# An antibody Fv against a Sesamum retrotransposon gag domain-containing protein

Target sequence (its residues carry no prefix): MVKLTNSRQWKEEPVVDYINRWRNLSLNCKDRLSEASAIEMCIQGMHWELCYILQAIKPKTFEELAARAHGIEMSFNCKEDEHSVDPNDDDGDDGDATP

Starting Fv (heavy chain H: and light chain L:, each numbered sequentially): VH: QVQLQQSGPRLVRPSQTLSLTCAISGDSISSGFTLLSWIRQSPSRGLEWLGRTVQVILGINYYAVSVKSRITVNPDTSRNQFTLQLNSVTPEDTALYYCARMVKKYRSYDKKDYWGQGTLVTVSS VL: QSALTQPASVSGSPGQSITISCTGTSSDILAFDLVSWYQQHPDKAPKVLLYDVSERPSGVSSRFSGSKSGNTASLTISGLQAEDQADYHCSSETKDGEEVFGGGTKLTVL

The predicted pose of the binder on its target:
Amino acid sequence: MVKLTNSRQWKEEPVVDYINRWRNLSLNCKDRLSEASAIEMCIQGMHWELCYILQAIKPKTFEELAARAHGIEMSFNCKEDEHSVDPNDDDGDDGDATP
Amino acid sequence: QVQLQQSGPRLVRPSQTLSLTCAISGDSISSGFTLLSWIRQSPSRGLEWLGRTVQVILGINYYAVSVKSRITVNPDTSRNQFTLQLNSVTPEDTALYYCARMVKKYRSYDKKDYWGQGTLVTVSS
Amino acid sequence: QSALTQPASVSGSPGQSITISCTGTSSDILAFDLVSWYQQHPDKAPKVLLYDVSERPSGVSSRFSGSKSGNTASLTISGLQAEDQADYHCSSETKDGEEVFGGGTKLTVL
């Protein structure tokens, strides 16, 4: 129980990886949890934006939780990237080298 | 510069529906992680949060228990605006109504908060 | 009755520090450190001073600071100035995604 309640999504961790990690911890826990209770605990460890939305959706299975959480997180990344320049700008303007 | 501009009737009769619109200029309604809220203010109750829509595309709403049976908040991305509908109004719904927008990037601490100018709505015969 | 209790009024002199309290009627109200503070001058919309208990948006003076202990959040205004005379509201988000406001505090600068 304590290990599960202390598990949180890491700063750069994709939510699907967090859910898999959380479920692996729950398999090693001898406490019995209903699927509804386990889902609620797993959600509480997510980044607050995901937690805030998923509490309203109230997924009923871990399959639904994973699918919805993934889709929501990807929607955040897509919106933040819609004005991104091409990856070649990240190469630091190779044609601007001097001496 | 981001601005929220409110519009709607200032007088509504009891039992009718109060409808207010909040138009956003200077940024997209769906930019970043976004909360779109309606808040009202009266001398007797102070500031009272009514509800919000979360992440416009997902259609997820939270409503205050006191108005949950009567309220709808609807985003409209094509017009870059969101609306409040409050059904079956009574004189107790007389208040100064504000729209508000909070926006942030995912996993960022930096929140930006924007409020409309306010619309005083009177519910009276 | 508001779920968050604030004093109705506080007063101070220029240069002094004052503190405005915001106490939840239930520990669930302040459980997530999602407390915000707003300043409201007459006939204007509220303006956020602090969010997440103590985080200050850019453009807000460092004279405004916040803290939380147990079921009480506090706004402290140091170096009080005449333009600080306004109404101050606290709010908190609940675990159910609702937002609650305090009753407000009128600050008078003498």
């Amino acid at each position: 129980m304590v290990k599960l309640t202390n598990s949180r999504q890491w700063k750069e961790e994709p939510v699907v990886d967090y859910i898999n990690r959380w479920r692996n911890l729950s398999l090693n826990c001898k406490d019995r949890l209903s699927e509804a209770s386990a889902i609620e605990m797993c959600i509480q460890g997510m980044h607050w934006e995901l937690c805030y939305i998923l509490q309203a959706i109230k997924p009923k299975t871990f399959e639904e939780l994973a699918a919805r959480a993934h889709g929501i997180e990807m929607s955040f990344n897509c919106k933040e990237d819609e004005h991104s320049v091409d990856p070649n700008d990240d190469d630091g303007d190779d044609g601007d080298a001097t001496p | 510069q981001v601005q929220l501009q409110q519009s709607g009737p200032r007088l509504v009769r009891p039992s009718q529906t109060l409808s207010l619109t909040c138009a956003i200029s200077g940024d997209s309604i769906s930019s970043g992680f976004t909360l779109l809220s309606w808040i009202r203010q009266s001398p007797s109750r102070g500031l009272e949060w009514l509800g919000r829509t979360v992440q416009v595309i997902l259609g997820i709403n939270y409503y205050a228990v006191s108005v949950k049976s009567r309220i709808t908040v609807n985003p409209d991305t094509s017009r870059n605006q969101f609306t409040l509908q409050l059904n079956s109004v009574t004189p107790e719904d007389t208040a100064l109504y504000y729209c508000a927008r909070m926006v942030k990037k995912y996993r960022s601490y930096d929140k930006k908060d924007y409020w409309g100018q306010g619309t005083l709505v009177t519910v009276s015969s | 009755q508001s779920a968050l209790t604030q004093p109705a009024s506080v007063s101070g002199s220029p240069g002094q520090s004052i503190t405005i309290s915001c106490t939840g009627t239930s520990s669930d109200i302040l459980a997530f450190d999602l407390v915000s503070w707003y300043q409201q001058h007459p006939d204007k919309a509220p303006k956020v001073l602090l969010y997440d208990v103590s985080e200050r948006p850019s453009g807000v003076s460092s004279r405004f600071s916040g803290s939380k202990s147990g079921n009480t959040a506090s706004l402290t205004i140091s170096g009080l100035q005449a333009e600080d005379q306004a109404d101050y509201h606290c709010s908190s988000e609940t675990k159910d995604g609702e937002e609650v406001f305090g009753g407000g505090t009128k600050l008078t600068v003498l």

All structures and effects on binding are computed, not measured.

## Around target Trp48, Glu49 and Tyr52

Problem 1. With the starting Fv as the baseline, does H:Phe33Ala affect how the antibody binds the target?

Solution. It seems to: predicted binding weakens. In CDR-H1, H:Phe33 lies against Trp48, Glu49 and Phe76. The alanine variant cannot be placed confidently on the target, probably because a methyl group covers so little of this largely aromatic patch.

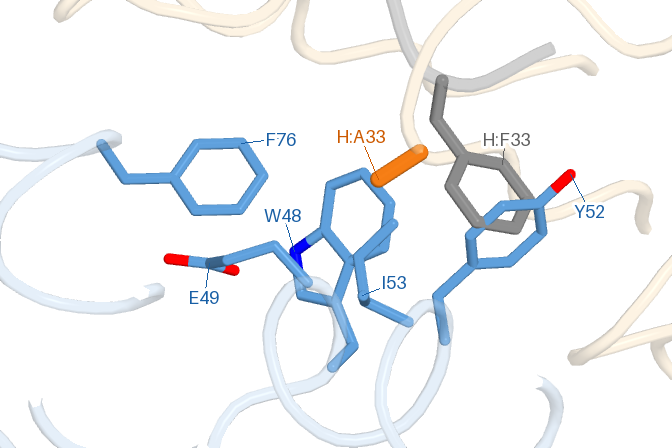
H:Phe33Ala, with the old side chain gray, the new one orange, and target Trp48, Glu49, Tyr52, Ile53 and Phe76 blue. Only one of the repeated predictions is pictured each time, with dashes for its possible hydrogen bonds; the text follows the consensus of the predictions, so the two can differ.

Problem 2. Would you expect H:Lys104Ser to loosen the antibody's hold?

Solution. No, the modelled hold is about the same, and the baseline stays. This CDR-H3 lysine forms a salt bridge with Glu49, whereas serine rests against Trp48. The pose shifts, bringing H:Tyr109 and H:Lys111 onto Trp48 too, which may offset the lost bridge and some lost contacts with Tyr52 and Ile53.

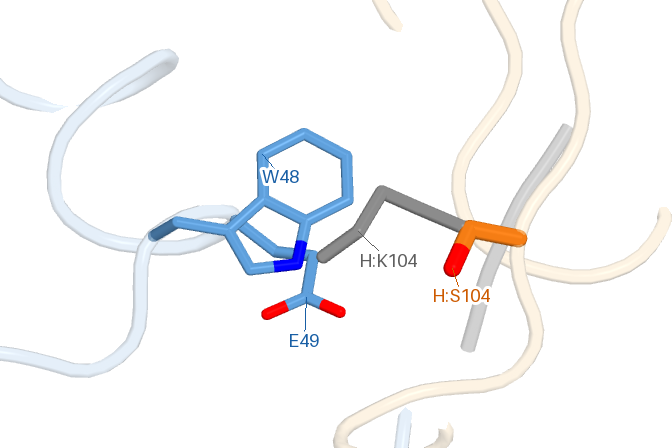
H:Lys104Ser beside target Trp48 and Glu49, with the old binder overlaid on the new pose.

Problem 3. Would H:Lys104Thr help or hurt the interaction?

Solution. Hurt, by prediction. Threonine cannot form the Glu49 salt bridge, and no reliable pose emerges. Since serine is tolerated, losing the charge is not the whole explanation; threonine's branched side chain may fit the loop less easily.

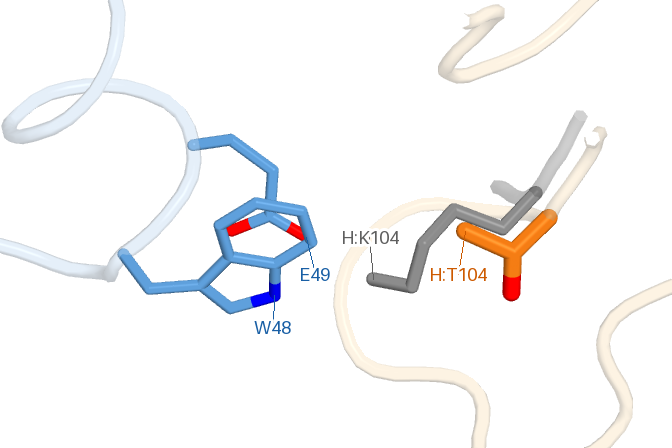
H:Lys104Thr, overlaid on the earlier pose, near target Trp48 and Glu49.

Problem 4. Does H:Leu35Gly make a difference to binding?

Solution. It seems to: computed binding weakens. H:Leu35 in CDR-H1 sits against Tyr52, and with glycine the antibody's placement becomes uncertain. Removing the side chain likely deprives the tyrosine of nonpolar support and may make the backbone more flexible.

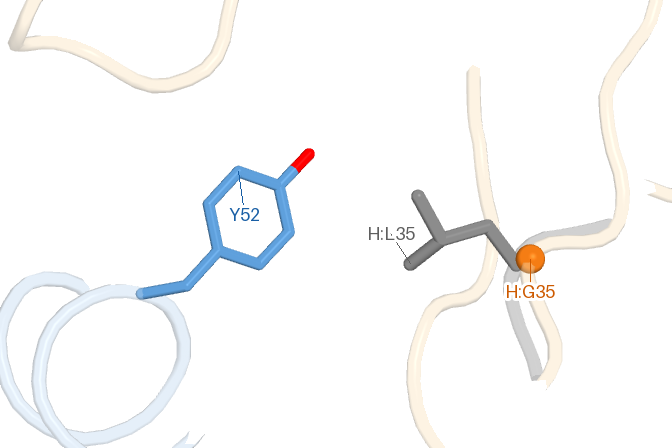
H:Leu35Gly, overlaid on the earlier pose, beside target Tyr52.

## The light-chain flank and heavy-chain centre

Problem 5. Would you expect L:Glu55Arg to loosen the hold on the target?

Solution. No, it is predicted to tighten it, and this variant becomes the baseline. Neither residue at this CDR-L2 position touches the target consistently, so although the pose shifts, contacts do not explain the gain. One possibility is that a positive charge suits the acidic target at long range.

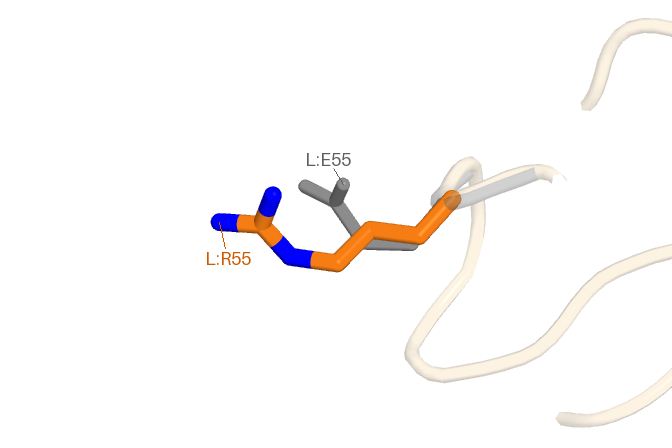
L:Glu55Arg, with the old binder overlaid on the new pose and no target residue close enough to draw.

Problem 6. Would H:Phe33Asn together with L:Leu34Trp help or hurt?

Solution. Hurt, and the predicted loss is large. In the baseline, H:Phe33 meets Trp48, Glu49, Ile53 and Phe76, while L:Leu34 in CDR-L1 leans on Trp48. The variant has no dependable pose. Trading the ring for a small polar amide is a plausible cause, given round 1, but the bulky tryptophan could also contribute.

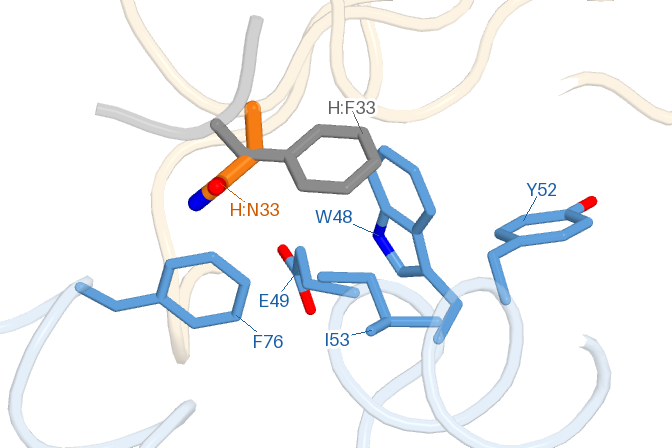
H:Phe33Asn among target Trp48, Glu49, Tyr52, Ile53 and Phe76.

Problem 7. Can you tell whether H:Leu35Glu affects binding?

Solution. It seems to: modelled binding weakens sharply. A carboxylate replaces the leucine lying against Tyr52, and the complex cannot be modelled with confidence. Burying a charge is generally costly, and together with the glycine result this suggests a need for a nonpolar side chain.

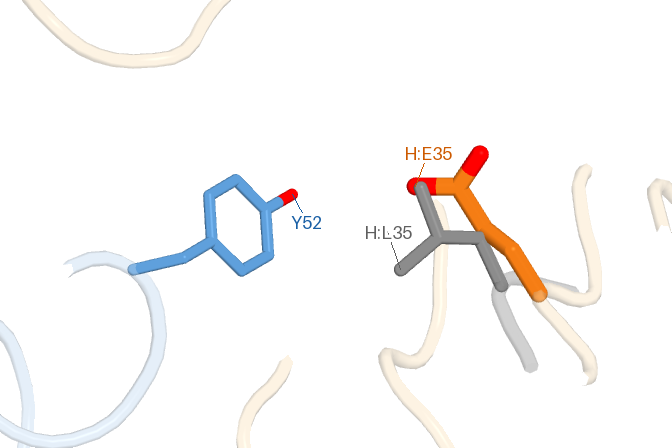
H:Leu35Glu, overlaid on the earlier pose, next to target Tyr52.

Problem 8. Would you expect H:Tyr106Ile with H:Arg107Tyr to loosen the hold?

Solution. No, the predicted hold is essentially unchanged, and the pair is not kept. In CDR-H3, H:Tyr106 hydrogen-bonds to His47 and Glu73 and also touches Glu49, Leu50 and Phe76; isoleucine retains only Phe76. Replacing H:Arg107 removes a salt bridge with Glu12 and a hydrogen bond to the Lys11 backbone, but tyrosine preserves the His47 contact and the main-chain bond to Glu49.

The shifted pose gives up some other heavy-chain contacts, while H:Leu58 reaches Ser75, L:Phe32 reaches Gln55 and L:Leu34 reaches Tyr52. These additions may compensate.

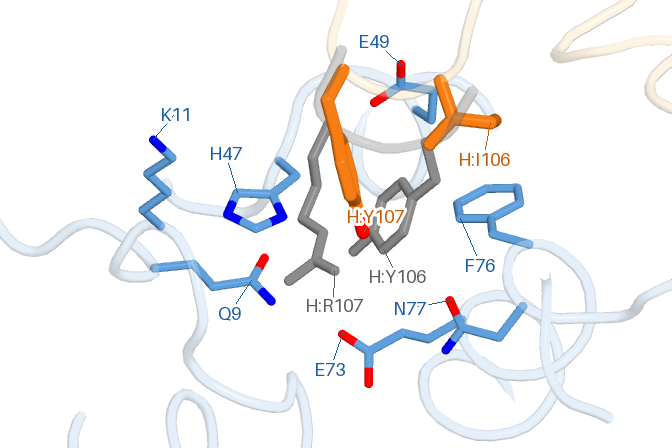
H:Tyr106Ile and H:Arg107Tyr with target residues including Lys11, His47, Glu49, Glu73 and Phe76.

Problem 9. Would H:Arg52Ile help or hurt the interaction?

Solution. It is expected to hurt. The CDR-H2 arginine hydrogen-bonds to target Tyr52. Isoleucine's shorter, nonpolar side chain cannot supply that bond, which may be why no convincing pose is found.

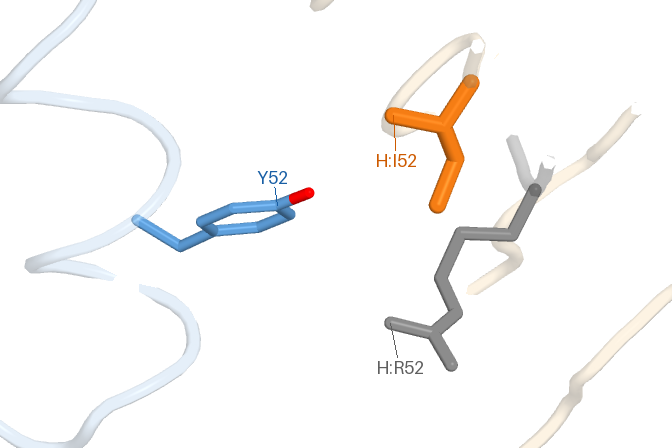
H:Arg52Ile beside target Tyr52.

## The heavy-chain loops and the target's C-terminal region

Problem 10. Does H:Gly32Leu affect how the antibody binds?

Solution. It seems to: predicted binding falls steeply. H:Gly32 has no consistent target contact, yet the leucine variant cannot be positioned reliably. Lost contacts do not explain this. Glycine may allow a backbone shape or close approach that neighbouring H:Phe33 depends on.

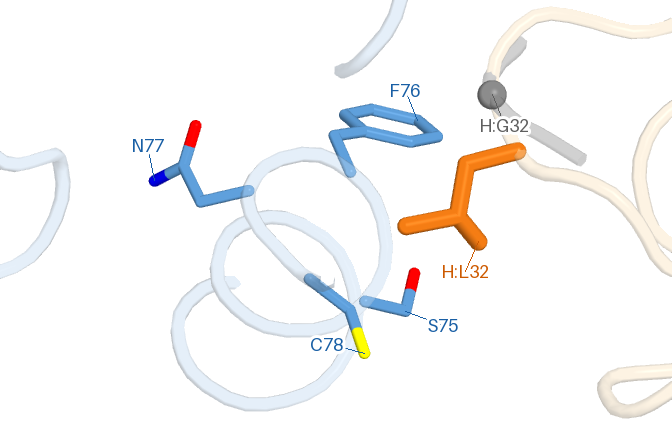
H:Gly32Leu, overlaid on the earlier pose, near target Ser75, Phe76, Asn77 and Cys78.

Problem 11. Would you expect H:Lys105His to loosen the hold?

Solution. Yes, the computed hold loosens. In the current baseline this CDR-H3 lysine rests against His83, and with histidine the pose is uncertain. A flexible, positive side chain may suit this acidic stretch of the target better than a mostly neutral ring.

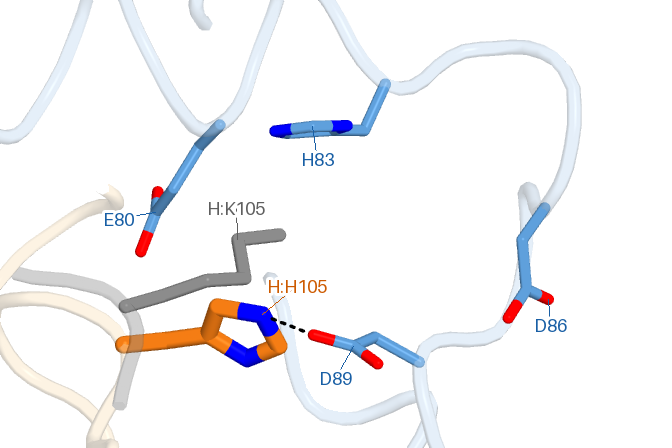
H:Lys105His with target Glu80, His83, Asp86 and Asp89.

Problem 12. Would H:Ile57Glu help or hurt?

Solution. Help, according to the prediction, and the substitution joins the baseline. The CDR-H2 isoleucine only grazes Ser75, whereas glutamate forms a salt bridge with Lys79 in a shifted pose. The gain likely comes from exchanging an underused hydrophobic group for a complementary charge.

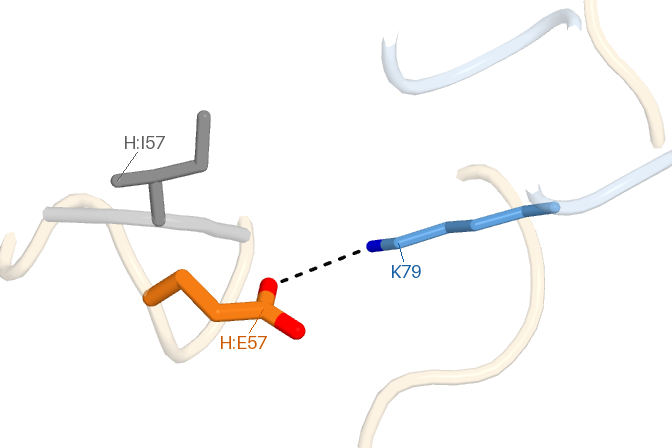
H:Ile57Glu and target Lys79, with the old binder overlaid on the new pose.

Problem 13. Can you tell whether H:Gly32Arg changes binding?

Solution. It seems to: modelled binding is much weaker. Glycine now brushes Phe76 and Lys79, while arginine reaches Asp89 to make a salt bridge. The pose moves and adds light-chain contacts, but H:Phe33 loses Ile53 and H:Ile60 loses target Ile57. As with leucine, bulk here appears to disturb the fit, and a new ion pair does not make up for it.

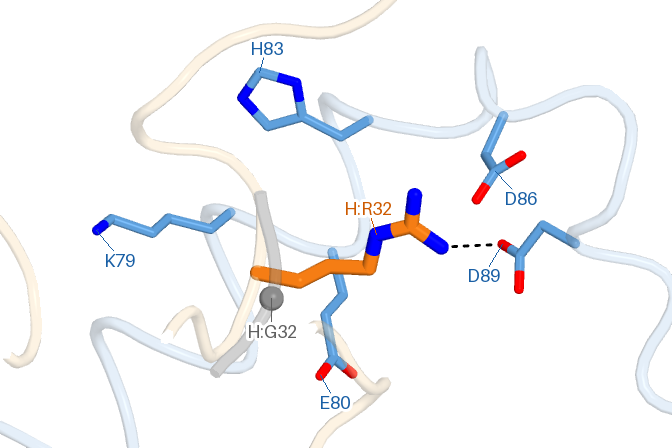
H:Gly32Arg with target Lys79, Glu80, His83, Asp86 and Asp89.

Problem 14. Would you expect H:Val54Met with H:Arg107Tyr to loosen the hold?

Solution. Yes, the predicted hold loosens greatly. H:Val54 in CDR-H2 nestles against Tyr52 and Ile53, and H:Arg107 engages Lys11, Glu12, His47 and Glu49. The variant yields no trustworthy pose. Tyrosine is tolerated in round 8, which casts suspicion on the longer methionine, but that round has a different partner substitution and baseline, so neither change is isolated.

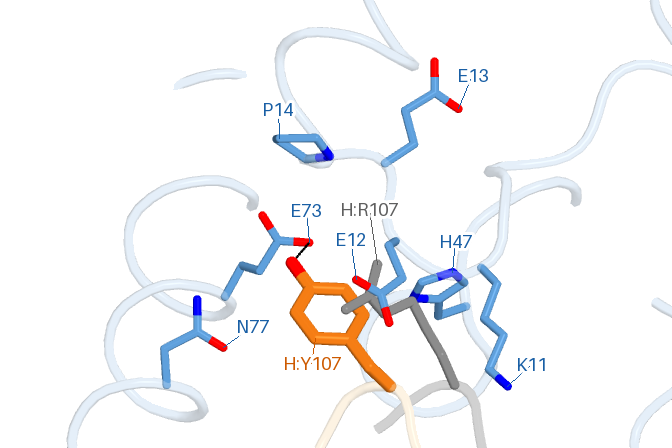
H:Arg107Tyr with target residues including Lys11, Glu12, His47 and Glu73.

## The light-chain loops and the charged rim

Problem 15. Would L:Leu30Gly together with L:Phe32Asn help or hurt?

Solution. They are predicted to help, and both enter the baseline. Neither CDR-L1 position holds a steady target contact before or after, so direct interactions offer no explanation. Shedding two hydrophobic side chains may change how the loop settles, but their separate contributions are unknown.

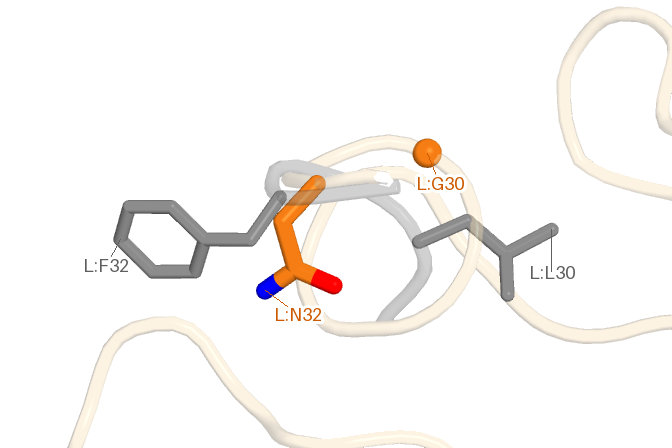
L:Leu30Gly and L:Phe32Asn, with no target residue near enough to draw.

Problem 16. Does H:Lys112Tyr with L:Gly97Lys affect binding?

Solution. It seems to: computed binding weakens severely. H:Lys112 in CDR-H3 only skims Asp89 and Asp90, while tyrosine touches Asn88 and hydrogen-bonds to Asp89. In CDR-L3, the backbone hydrogen bond from L:Gly97 to Tyr52 gives way to lysine lying against Tyr52 and Gln55.

The antibody shifts and, despite gains elsewhere, loses the contacts of H:Ser30 with Lys79, H:Val54 with Ile53 and H:Gln55 with Phe76. That displacement may explain the loss, and either substitution could be responsible.

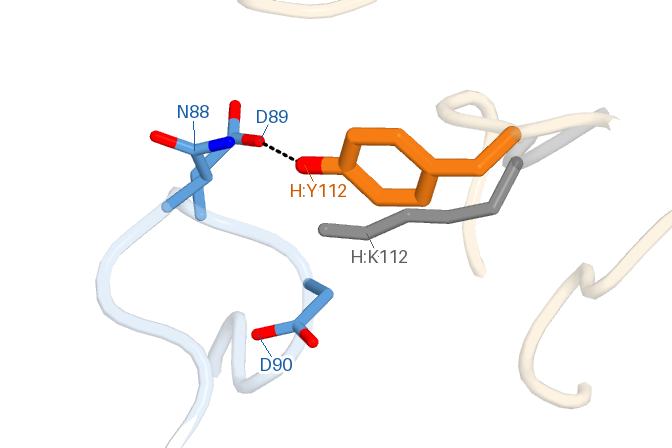
H:Lys112Tyr beside target Asn88, Asp89 and Asp90.

Problem 17. Would you expect H:Glu57Asp to loosen the hold?

Solution. No, the modelled hold is about the same, and glutamate stays in the baseline. Aspartate keeps the salt bridge with Lys79, although the pose adjusts and the H:Ser30 backbone loses its bond to that lysine. Charge appears to matter more here than side-chain length.

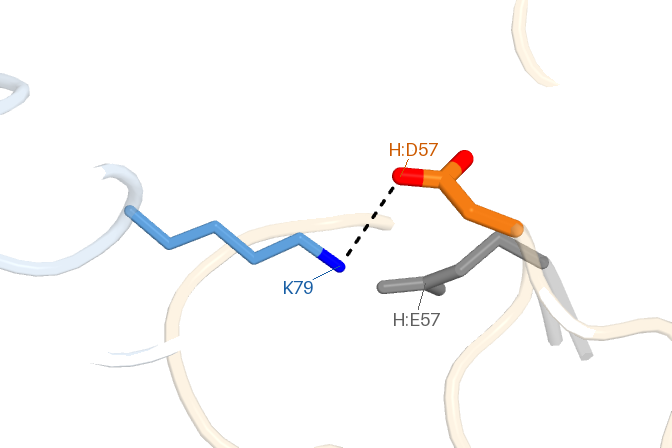
H:Glu57Asp beside target Lys79.

Problem 18. Would L:Gly97Ile help or hurt the interaction?

Solution. Hurt, by prediction. Like lysine in round 16, isoleucine trades the backbone bond to Tyr52 for packing against Tyr52 and Gln55. In the altered pose, L:Glu93 and H:Phe33 gain contact with Tyr52, but H:Arg52 lets go of it and H:Phe33 leaves Ile53. A large side chain here probably upsets the arrangement around the target tyrosine.

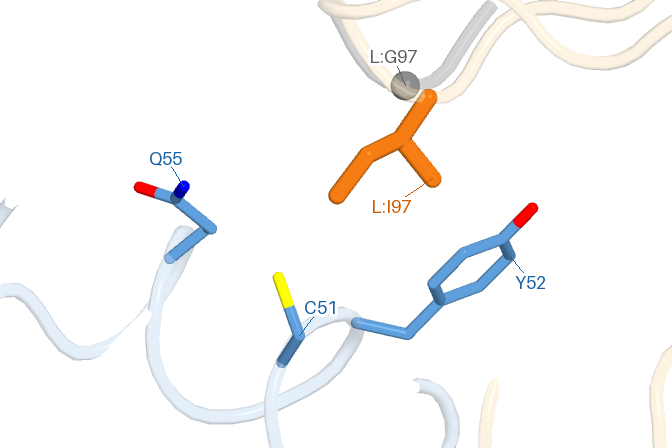
L:Gly97Ile with target Cys51, Tyr52 and Gln55.

## The whole interface

The best design is the round 15 variant, carrying H:Ile57Glu, L:Leu30Gly, L:Phe32Asn and L:Glu55Arg. It is predicted to bind far better than the starting Fv, and its interface is modelled with moderate confidence.

Its sequence is: VH: QVQLQQSGPRLVRPSQTLSLTCAISGDSISSGFTLLSWIRQSPSRGLEWLGRTVQVELGINYYAVSVKSRITVNPDTSRNQFTLQLNSVTPEDTALYYCARMVKKYRSYDKKDYWGQGTLVTVSS VL: QSALTQPASVSGSPGQSITISCTGTSSDIGANDLVSWYQQHPDKAPKVLLYDVSRRPSGVSSRFSGSKSGNTASLTISGLQAEDQADYHCSSETKDGEEVFGGGTKLTVL

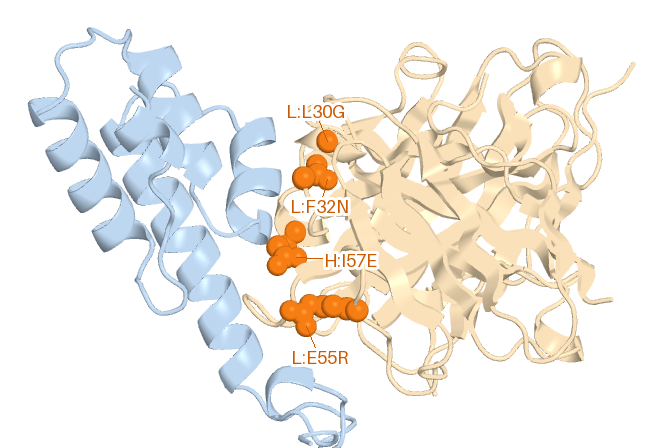
The whole final complex, with the target pale blue, the antibody pale orange and side chains that differ from the start as orange spheres.

The predictions favor nonpolar cover for the target's helical surface at Trp48, Tyr52, Ile53 and Phe76: an aromatic ring at H:33, a leucine-like side chain at H:35 and, less certainly, a compact one at H:54. Target Tyr52 also appears to want hydrogen-bond partners, supplied by H:Arg52 and the backbone of L:Gly97.

Around that centre, they favor an acid at H:57 to meet Lys79, and lysine over histidine at H:105. CDR-H3 allows some alternatives, including serine at H:104 and the isoleucine–tyrosine pair at H:106 and H:107. Away from direct contact, they favor arginine at L:55 and the combination of glycine at L:30 with asparagine at L:32.

They argue against shrinking H:Phe33, putting glycine or an acid at H:35, isoleucine at H:52 or threonine at H:104. They also disfavor bulky replacements for H:Gly32 and L:Gly97, even when the new side chain makes target contacts of its own.